# Side-chain swaps in an antibody Fv directed at a C-terminal sorting domain

The starting design was an antibody Fv modelled against the loops and strands of a secretion system C-terminal sorting domain-containing protein from Flavobacteriaceae. All structures and effects on binding described here were computed by prediction, and none was measured in a laboratory.

Target sequence: MKKIYILFLMTFCLLVSAQEKVVNLPMQNSNIPQIADFKLYPNPVADRTVYITTKENKAKDIVVYNIFGEVVLKQRLIAKQLNISKLIPGMYLMQVTENKKTVTRKLVVK

Starting design: VH: QVQLVQSGAEVKKPGASVKVSCKASGYNFTYLPMHWVRQAPGQGLEWMGETFPALEKLTYNEKFKGKATMTRDTSTSTAYMELSSLRSEDTAVYYCTIRRPGYPRLGYWGQGTLVTVSS VL: DIVMTQTPLSLSVTPGQPASISCRSSQSLLHSDGYTYLEWYLQKPGQSPKLLIYKVSNRGSGVPDRFSGSGSGTGFTLKISRVEAEDVGVYYCFQRRNYTATFGGGTKLEIK

In silico complex, binder last:
């Protein structure tokens, strides 16, 4: 019975992990470290500002790509607030690098 | 270095299906849009559609809706183009292509996959 | 769909002479972000296409400065200031506005 519980828990964890990868959609190489406690909000965003926070909250290099794969915003961010007033309504890919760790997120601007 | 390596040539009969693969390396597969382009013998380039995996974006040229199905396997960094109900007019070289954004701007194309549809 | 019309369909050029290729779109290619996503490609015989120009006038990496692009709205031009033997091939314009993308029909460049 205990061995069955362990196998069931391992299978459940794998299913949850697969769902998280599908939901987030950034496919990572197995060796790419993630940024702990990364948050990007609000998302969707209607105003001129988004907030980016992490566990370390250090300086970040921000790159935003439009749906064509073109860079439309590139900025080193020391604060939590990012001015996005240059971004027209649409879907974007945001890449954030902090302390040599990189994460990507979909950004929806309304 | 970015590479796009496509599957080998295919010979098919009318009515069959074919699945062309495009294996990407040298960049994070999900970060860039990938286009599919075909070229019939002696003819021009024809845009078929694109995927942008990180944005869950999938766009077909209206001409190929129902004919072409673009899929991907992110665990193997491989994109697929499946063509159904093949006709002789589908005989062409099929390319996958991406562009790296920013400077320097480089376009990367697969080597092409010839699909021949003959009776 | 946006139709892209290239002229001429072909041209023969004496080496060292200029060449000019036109591309016209059925609708303005100006995007709401203020940019125009118009590109030029060269496909040399037996090769995959290669990027020459992006966003109307920017040369791709490694593209000689004898190539230049210009235009706005619906009319675009690729110019080669002095044609060389290596420039032989088929030139395509390509548009990307929002969800649609289209190639022009191509322009074949040959050496006289």
């Amino acid at each position: 019975m205990k061995k069955i519980y362990i196998l069931f828990l391992m299978t459940f964890c794998l299913l949850v992990s697969a769902q998280e990868k599908v939901v987030n959609l950034p496919m990572q190489n197995s060796n790419i470290p993630q940024i702990a406690d990364f948050k990007l909000y609000p998302n969707p965003v209607a105003d001129r500002t988004v907030y980016i926070t992490t566990k370390e909250n250090k300086a970040k290099d921000i790159v935003v790509y439009n749906i064509f794969g073109e860079v439309v915003l590139k900025q080193r961010l020391i604060a939590k607030q990012l001015n996005i007033s240059k971004l027209i309504p649409g879907m974007y890919l945001m890449q954030v690098t902090e302390n040599k760790k990189t994460v990507t997120r979909k950004l929806v601007v309304k | 270095q970015v590479q796009l390596v496509q599957s080998g040539a295919e010979v098919k009969k009318p009515g069959a299906s074919v699945k062309v693969s495009c294996k990407a390396s040298g960049y994070n597969f999900t970060y860039l849009p990938m286009h599919w382009v075909r070229q019939a013998p002696g003819q021009g380039l024809e845009w078929m559609g694109e995927t942008f995996p990180a944005l869950e974006k999938l766009t077909y040229n209206e001409k190929f809706k129902g004919k072409a199905t673009m899929t991907r396997d992110t665990s193997t960094s491989t994109a697929y183009m499946e063509l159904s109900s093949l006709r002789s007019e589908d005989t062409a070289v099929y390319y996958c292509t991406i562009r790296r954004p920013g400077y320097p701007r480089l376009g990367y194309w697969g080597q092409g996959t010839l699909v021949t549809v003959s009776s | 769909d946006i139709v892209m019309t290239q002229t001429p369909l072909s041209l023969s050029v004496t080496p060292g002479q200029p060449a000019s290729i036109s591309c016209r779109s059925s609708q303005s290619l100006l995007h709401s972000d203020g940019y125009t996503y118009l590109e030029w490609y060269l496909q040399k015989p037996g090769q995959s296409p290669k990027l020459l120009i992006y966003k109307v006038s920017n040369r791709g990496s490694g593209v000689p400065d004898r190539f230049s692009g210009s235009g706005s709205g619906t009319g675009f031009t690729l110019k080669i200031s002095r044609v060389e033997a290596e420039d032989v091939g088929v030139y395509y314009c390509f548009q990307r506005r929002n969800y649609t993308a289209t190639f022009g029909g191509g322009t074949k460049l040959e050496i006289k």

Binder residues carry the prefix H: (heavy chain) or L: (light chain), and target residues carry none. Numbering is sequential along each chain.

At the outset, H:P33, L:H31, L:Y37 and L:R96 gathered around F68 in a target loop. Nearby, L:Y37 hydrogen-bonded to N66, H:R105 formed a salt bridge with E70, and H:P101 rested on Y65 and V71. In CDR-H2, H:F52, H:A54, H:L55 and H:K57 together covered a largely hydrophobic patch comprising I67, M91, Y92 and L93, while H:E56 paired with K106. H:Y31 lay against T104. Each trial was made from, and compared with, the best design so far, called the baseline.

Trial 1. Against the target, the H:T30K/H:K57Y form was predicted to perform worse than the starting design. H:30 made no lasting contact in either form. H:K57 had lain against I67, whereas the tyrosine met M91 in a shifted pose. An aromatic ring may fit poorly beside I67, although the swaps were not separated. Neither was kept.

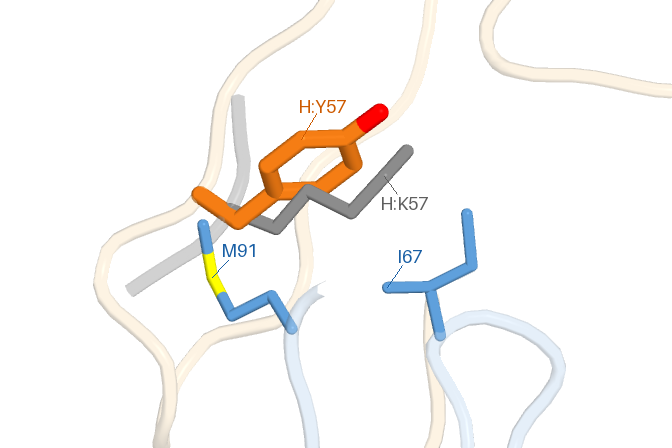
H:K57Y beside I67 and M91, with the old binder laid onto the new pose, the old side chain gray, the new one orange and target residues blue. In every panel, a dashed line is a polar contact in that particular model; the discussion ignores those that don't recur across predictions.

Trial 2. With H:N28D/H:K57L, binding was expected to increase, and this variant became the baseline. The leucine contacted both I67 and M91, a plausible match of aliphatic side chain to nonpolar surface. H:N28 had only grazed I32, whereas the aspartate lay against P26 and formed a backbone hydrogen bond with it. As the pose moved, H:Y27 and H:L32 reached L25, and H:Y31 reached P26. Either swap could have produced the gain.

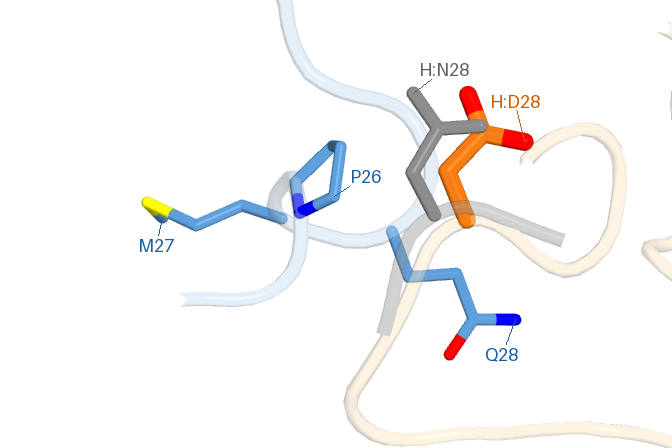
H:N28D with P26, M27 and Q28, the old binder overlaid on the new pose.

Trial 3. Engineered into the baseline, L:R97K preserved predicted binding and was not adopted. Arginine and lysine both merely brushed F68, so this charge-conserving swap probably had little to disturb.

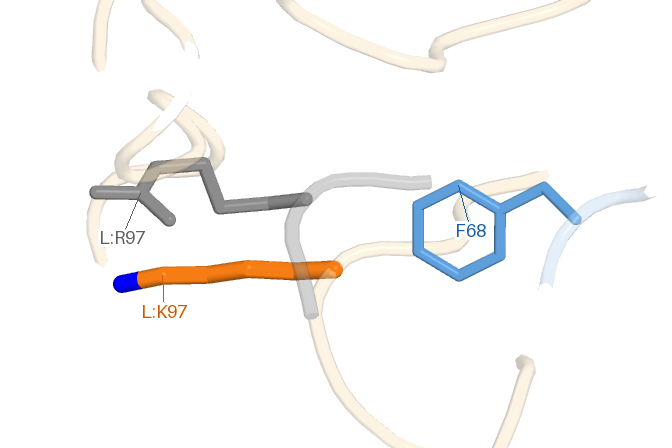
L:R97K beside F68.

Trial 4. The H:P101T/L:Y99F form performed far worse than the baseline in the prediction and was discarded. The phenylalanine retained the tyrosine's contact with I67, but H:101 left Y65 for E70. The binder shifted, gaining a salt bridge from L:K55 to E70 while CDR-H1 lost its packing on L25 and its hydrogen bond with P26. Proline's rigid ring may have held CDR-H3 in shape, though a cost from removing the tyrosine hydroxyl could not be excluded.

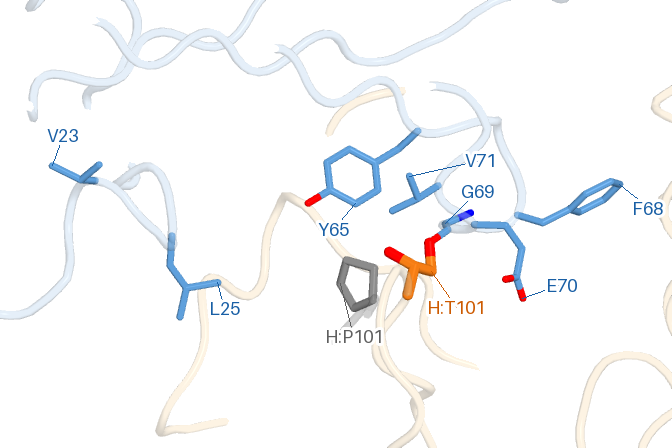
H:P101T among target residues including Y65, G69, E70 and V71.

Trial 5. For L:K55N, binding was expected to decrease, so the lysine stayed. It had formed a salt bridge with E20, whereas the shorter, neutral asparagine scarcely reached E70. The pose changed, and H:Y27 and H:D28 lost their hold on L25 and P26. A long, positive side chain thus appeared useful near these acidic residues.

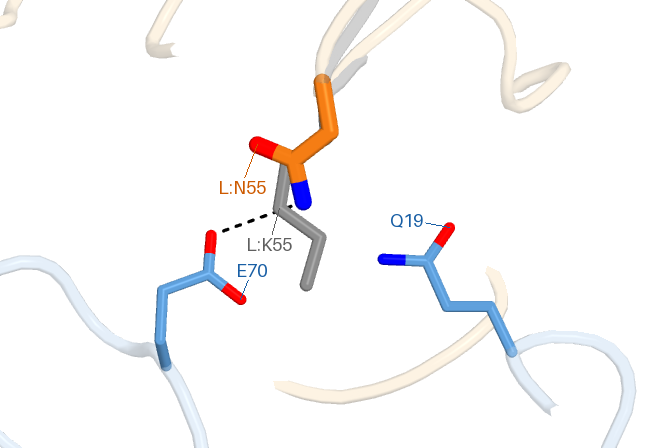
L:K55N with Q19 and E70, the old binder overlaid on the new pose.

Trial 6. Introducing H:P33I tightened modelled binding, and the swap was carried forward. The proline had sat against F68 and G69, yet the isoleucine only skimmed these residues and I67, so its own contacts did not explain the gain. The benefit may have come from reseating the binder: H:G102 formed a backbone hydrogen bond with G69, and H:P104 settled against G69 and E70. Meanwhile, H:D28 released P26 and H:L32 released L25.

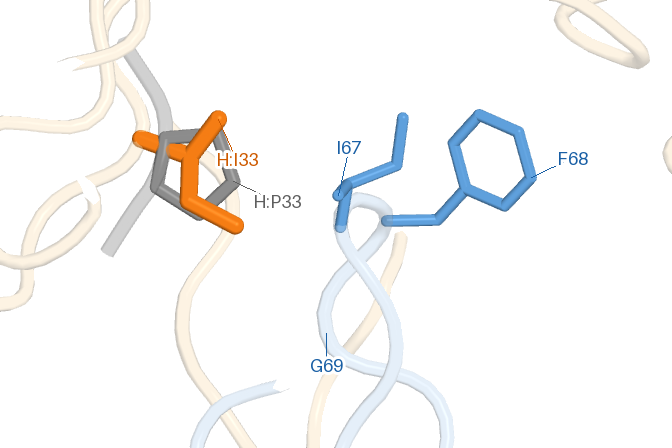
H:P33I with I67, F68 and G69, the old binder overlaid on the new pose.

Trial 7. The H:L55R form was predicted to perform far worse than the baseline and was rejected. The leucine had nestled among I67, Y92, L93 and K106, but the arginine variant could not be placed reliably on the target. A positive charge was presumably ill suited to a hydrophobic patch bordered by a lysine.

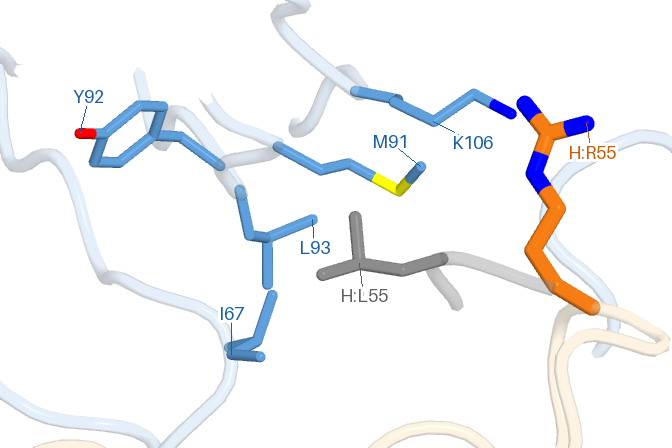
H:L55R with I67, M91, Y92, L93 and K106, the variant overlaid on the earlier design's pose.

Trial 8. With H:D28N/H:L106V/L:R97K, binding was expected to fall sharply, and the baseline stood. H:28 traded a faint contact with V23 for one with Q28, H:106 had no steady partner in either form, and L:97 still brushed F68. The larger changes lay elsewhere in the shifted pose, where H:L55 left L93 and H:P104 left G69 and E70, although H:R105 gained a salt bridge with E70. No single swap could be blamed.

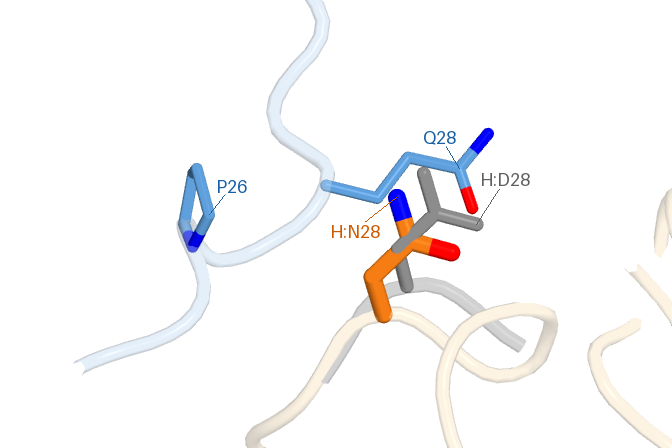
H:D28N with P26 and Q28, the old binder overlaid on the new pose.

Trial 9. Placed alone in the same baseline, L:R97K left predicted binding about level and was not retained. Its contact with F68 remained marginal, while a shift in pose parted L:S32 from I88. This swap by itself therefore did not reproduce the loss in trial 8.

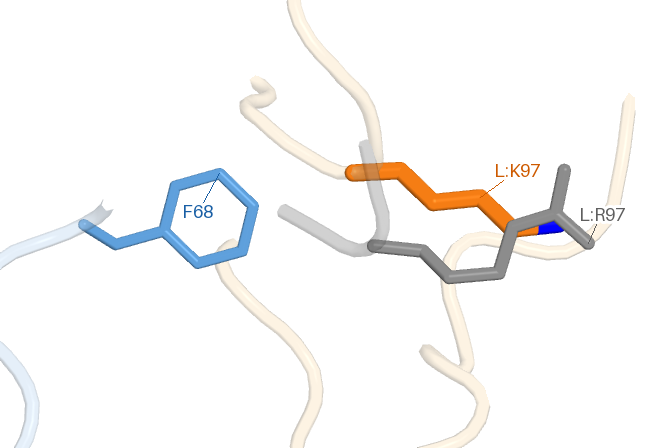
L:R97K next to F68.

Trial 10. The L:N98L form was computed to perform on a par with the baseline and was set aside. Both side chains only grazed F68, and L:S32 again left I88 as the pose moved. The added hydrophobic surface apparently found little to cover.

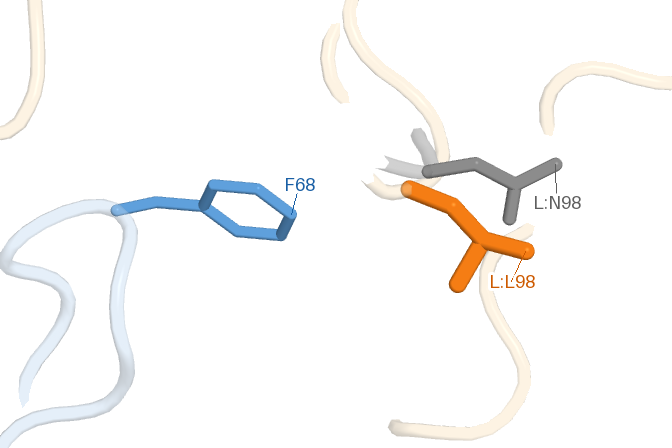
L:N98L with F68, the old binder overlaid on the new pose.

Trial 11. With H:D28N/H:T30K/H:L106V, binding was expected to increase, and all three swaps entered the baseline. H:28 exchanged its faint contact with V23 for a hydrogen bond to N29. H:30 went from brushing L25 to brushing T104, and H:106 still lacked a steady contact. The new pose brought H:F52 and H:A54 onto L93, while H:P104 left G69 and E70 and L:S32 left I88. The contrast with trial 8 suggested that H:K30 mattered in this combination, although it was never tested alone and had been part of the weaker prediction in trial 1.

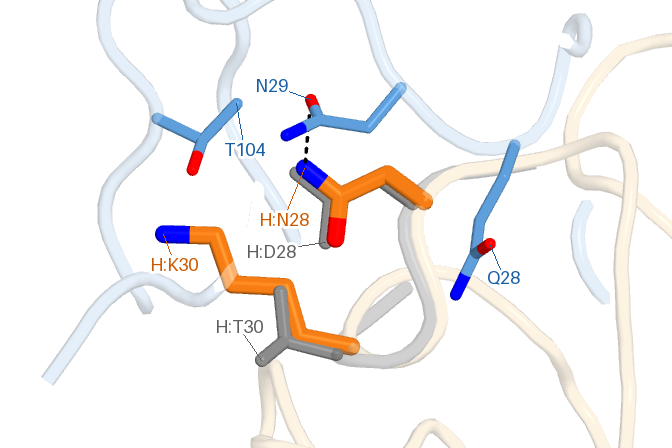
H:D28N/H:T30K with Q28, N29 and T104, the old binder overlaid on the new pose.

Trial 12. Built into this baseline, H:G102L greatly loosened predicted binding and was dropped. The leucine kept the backbone hydrogen bond with G69 and added contacts with N24, Y65 and V71, but the binder moved and H:L55 lost Y92. The loop may need glycine's small size or backbone freedom more than it needs extra packing.

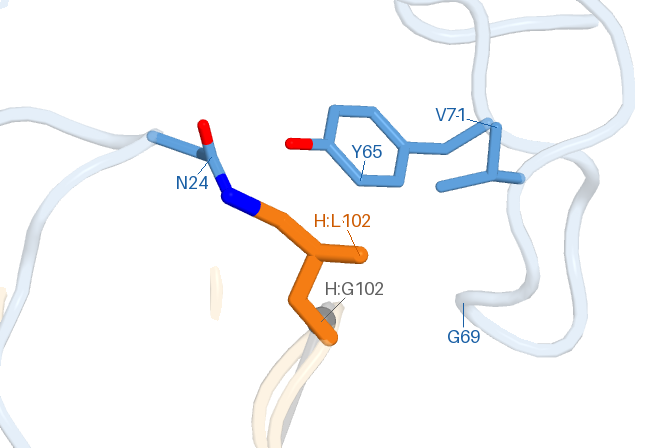
H:G102L with N24, Y65, G69 and V71, the old binder overlaid on the new pose.

Trial 13. The H:K30T/H:I33L/L:L30V form fared far worse than the baseline in the prediction and was not kept. H:30 lost its light touch on T104, H:33 went from resting on F68 to grazing I67, and L:30 had no stable contact before or after. In the altered pose, H:Y103 hydrogen-bonded to V23 and E70, but H:Y31 lost its hydrogen bond to T104, H:A54 left L93 and H:L55 left Y92. Poorer seating on the strands may explain the decline, which could not be assigned to one swap.

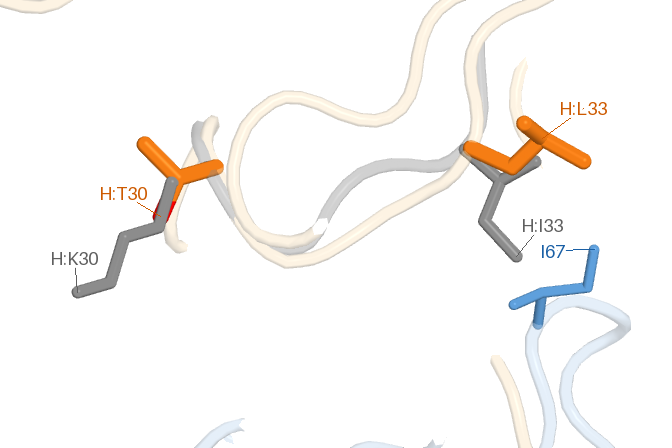
H:K30T/H:I33L with I67, the old binder overlaid on the new pose.

Trial 14. With L:R97K in the current baseline, binding was expected to stay level, and the arginine remained. It had no steady contact here, and the lysine only brushed F68. L:Y37 lost its contact with E70 at no evident cost.

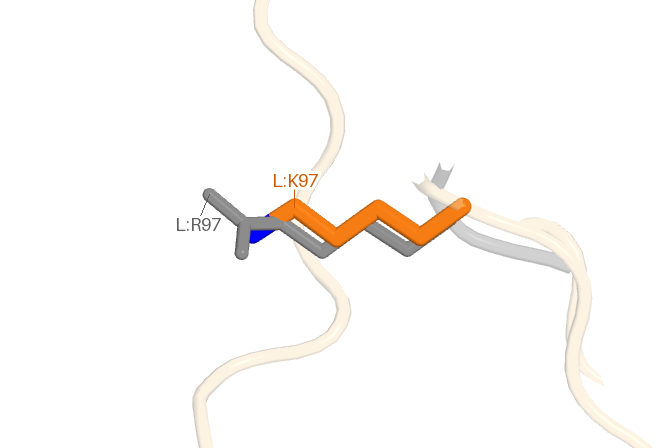
L:R97K, the old binder overlaid on the new pose, with no target residue near enough to draw.

Trial 15. Engineered into the baseline, L:Y35N preserved modelled binding and was not adopted. The tyrosine had lain against E70, which the asparagine hardly reached. New contacts of H:Y31 with P26 and H:Y103 with V22 may have compensated, or the ring may have contributed little.

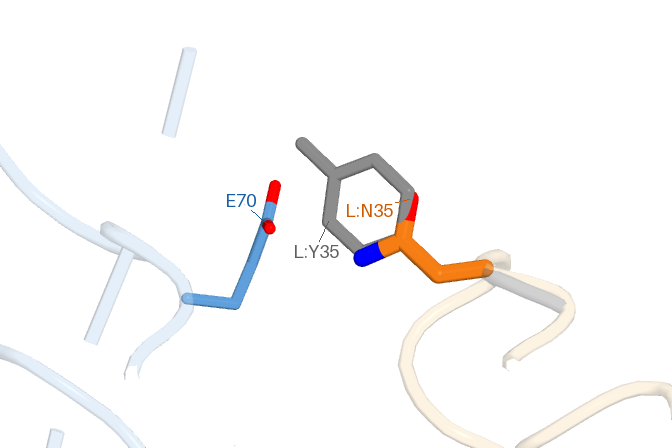
L:Y35N with E70, the old binder overlaid on the new pose.

The best design overall came from trial 11. It had a confidently modelled interface and was predicted to bind far better than the start. Because H:28 had returned to asparagine, its net changes were H:T30K/H:P33I/H:K57L/H:L106V.

Final design: VH: QVQLVQSGAEVKKPGASVKVSCKASGYNFKYLIMHWVRQAPGQGLEWMGETFPALELLTYNEKFKGKATMTRDTSTSTAYMELSSLRSEDTAVYYCTIRRPGYPRVGYWGQGTLVTVSS VL: DIVMTQTPLSLSVTPGQPASISCRSSQSLLHSDGYTYLEWYLQKPGQSPKLLIYKVSNRGSGVPDRFSGSGSGTGFTLKISRVEAEDVGVYYCFQRRNYTATFGGGTKLEIK

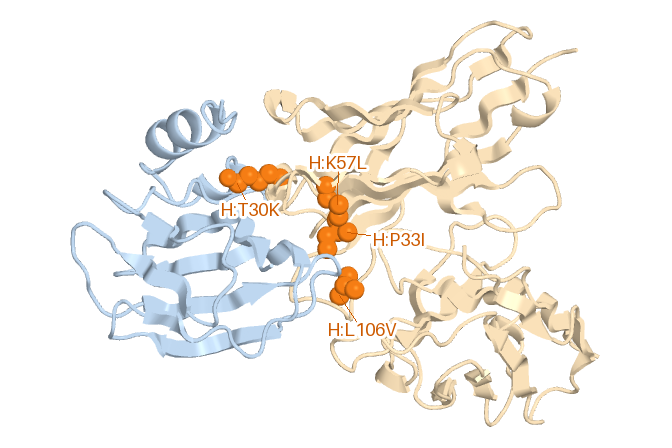
The whole final complex, with the target pale blue, the binder pale orange and side chains that differ from the start as orange spheres.

Taken together, the predictions favored a binder that held the N66–E70 loop while covering the neighboring hydrophobic patch. That patch suited nonpolar residues at H:F52, H:A54, H:L55 and H:L57, flanked by acidic H:E56 at K106 and hydrogen-bonding H:Y31 at T104. At the loop, the favored arrangement surrounded F68 with β-branched H:I33, the rings of L:H31 and L:Y37, and L:R96. It also placed H:P101 against Y65, the backbone of H:G102 at G69, hydrogen-bonding L:D33 and L:Y37 at N66, and positive L:K55 at E70. L:35, L:97 and L:98 tolerated the swaps tried. The predictions argued against arginine at H:55, bulk at H:102 and loss of charge at L:55, and, less directly, against tyrosine at H:57, leucine at H:33 and replacement of H:P101.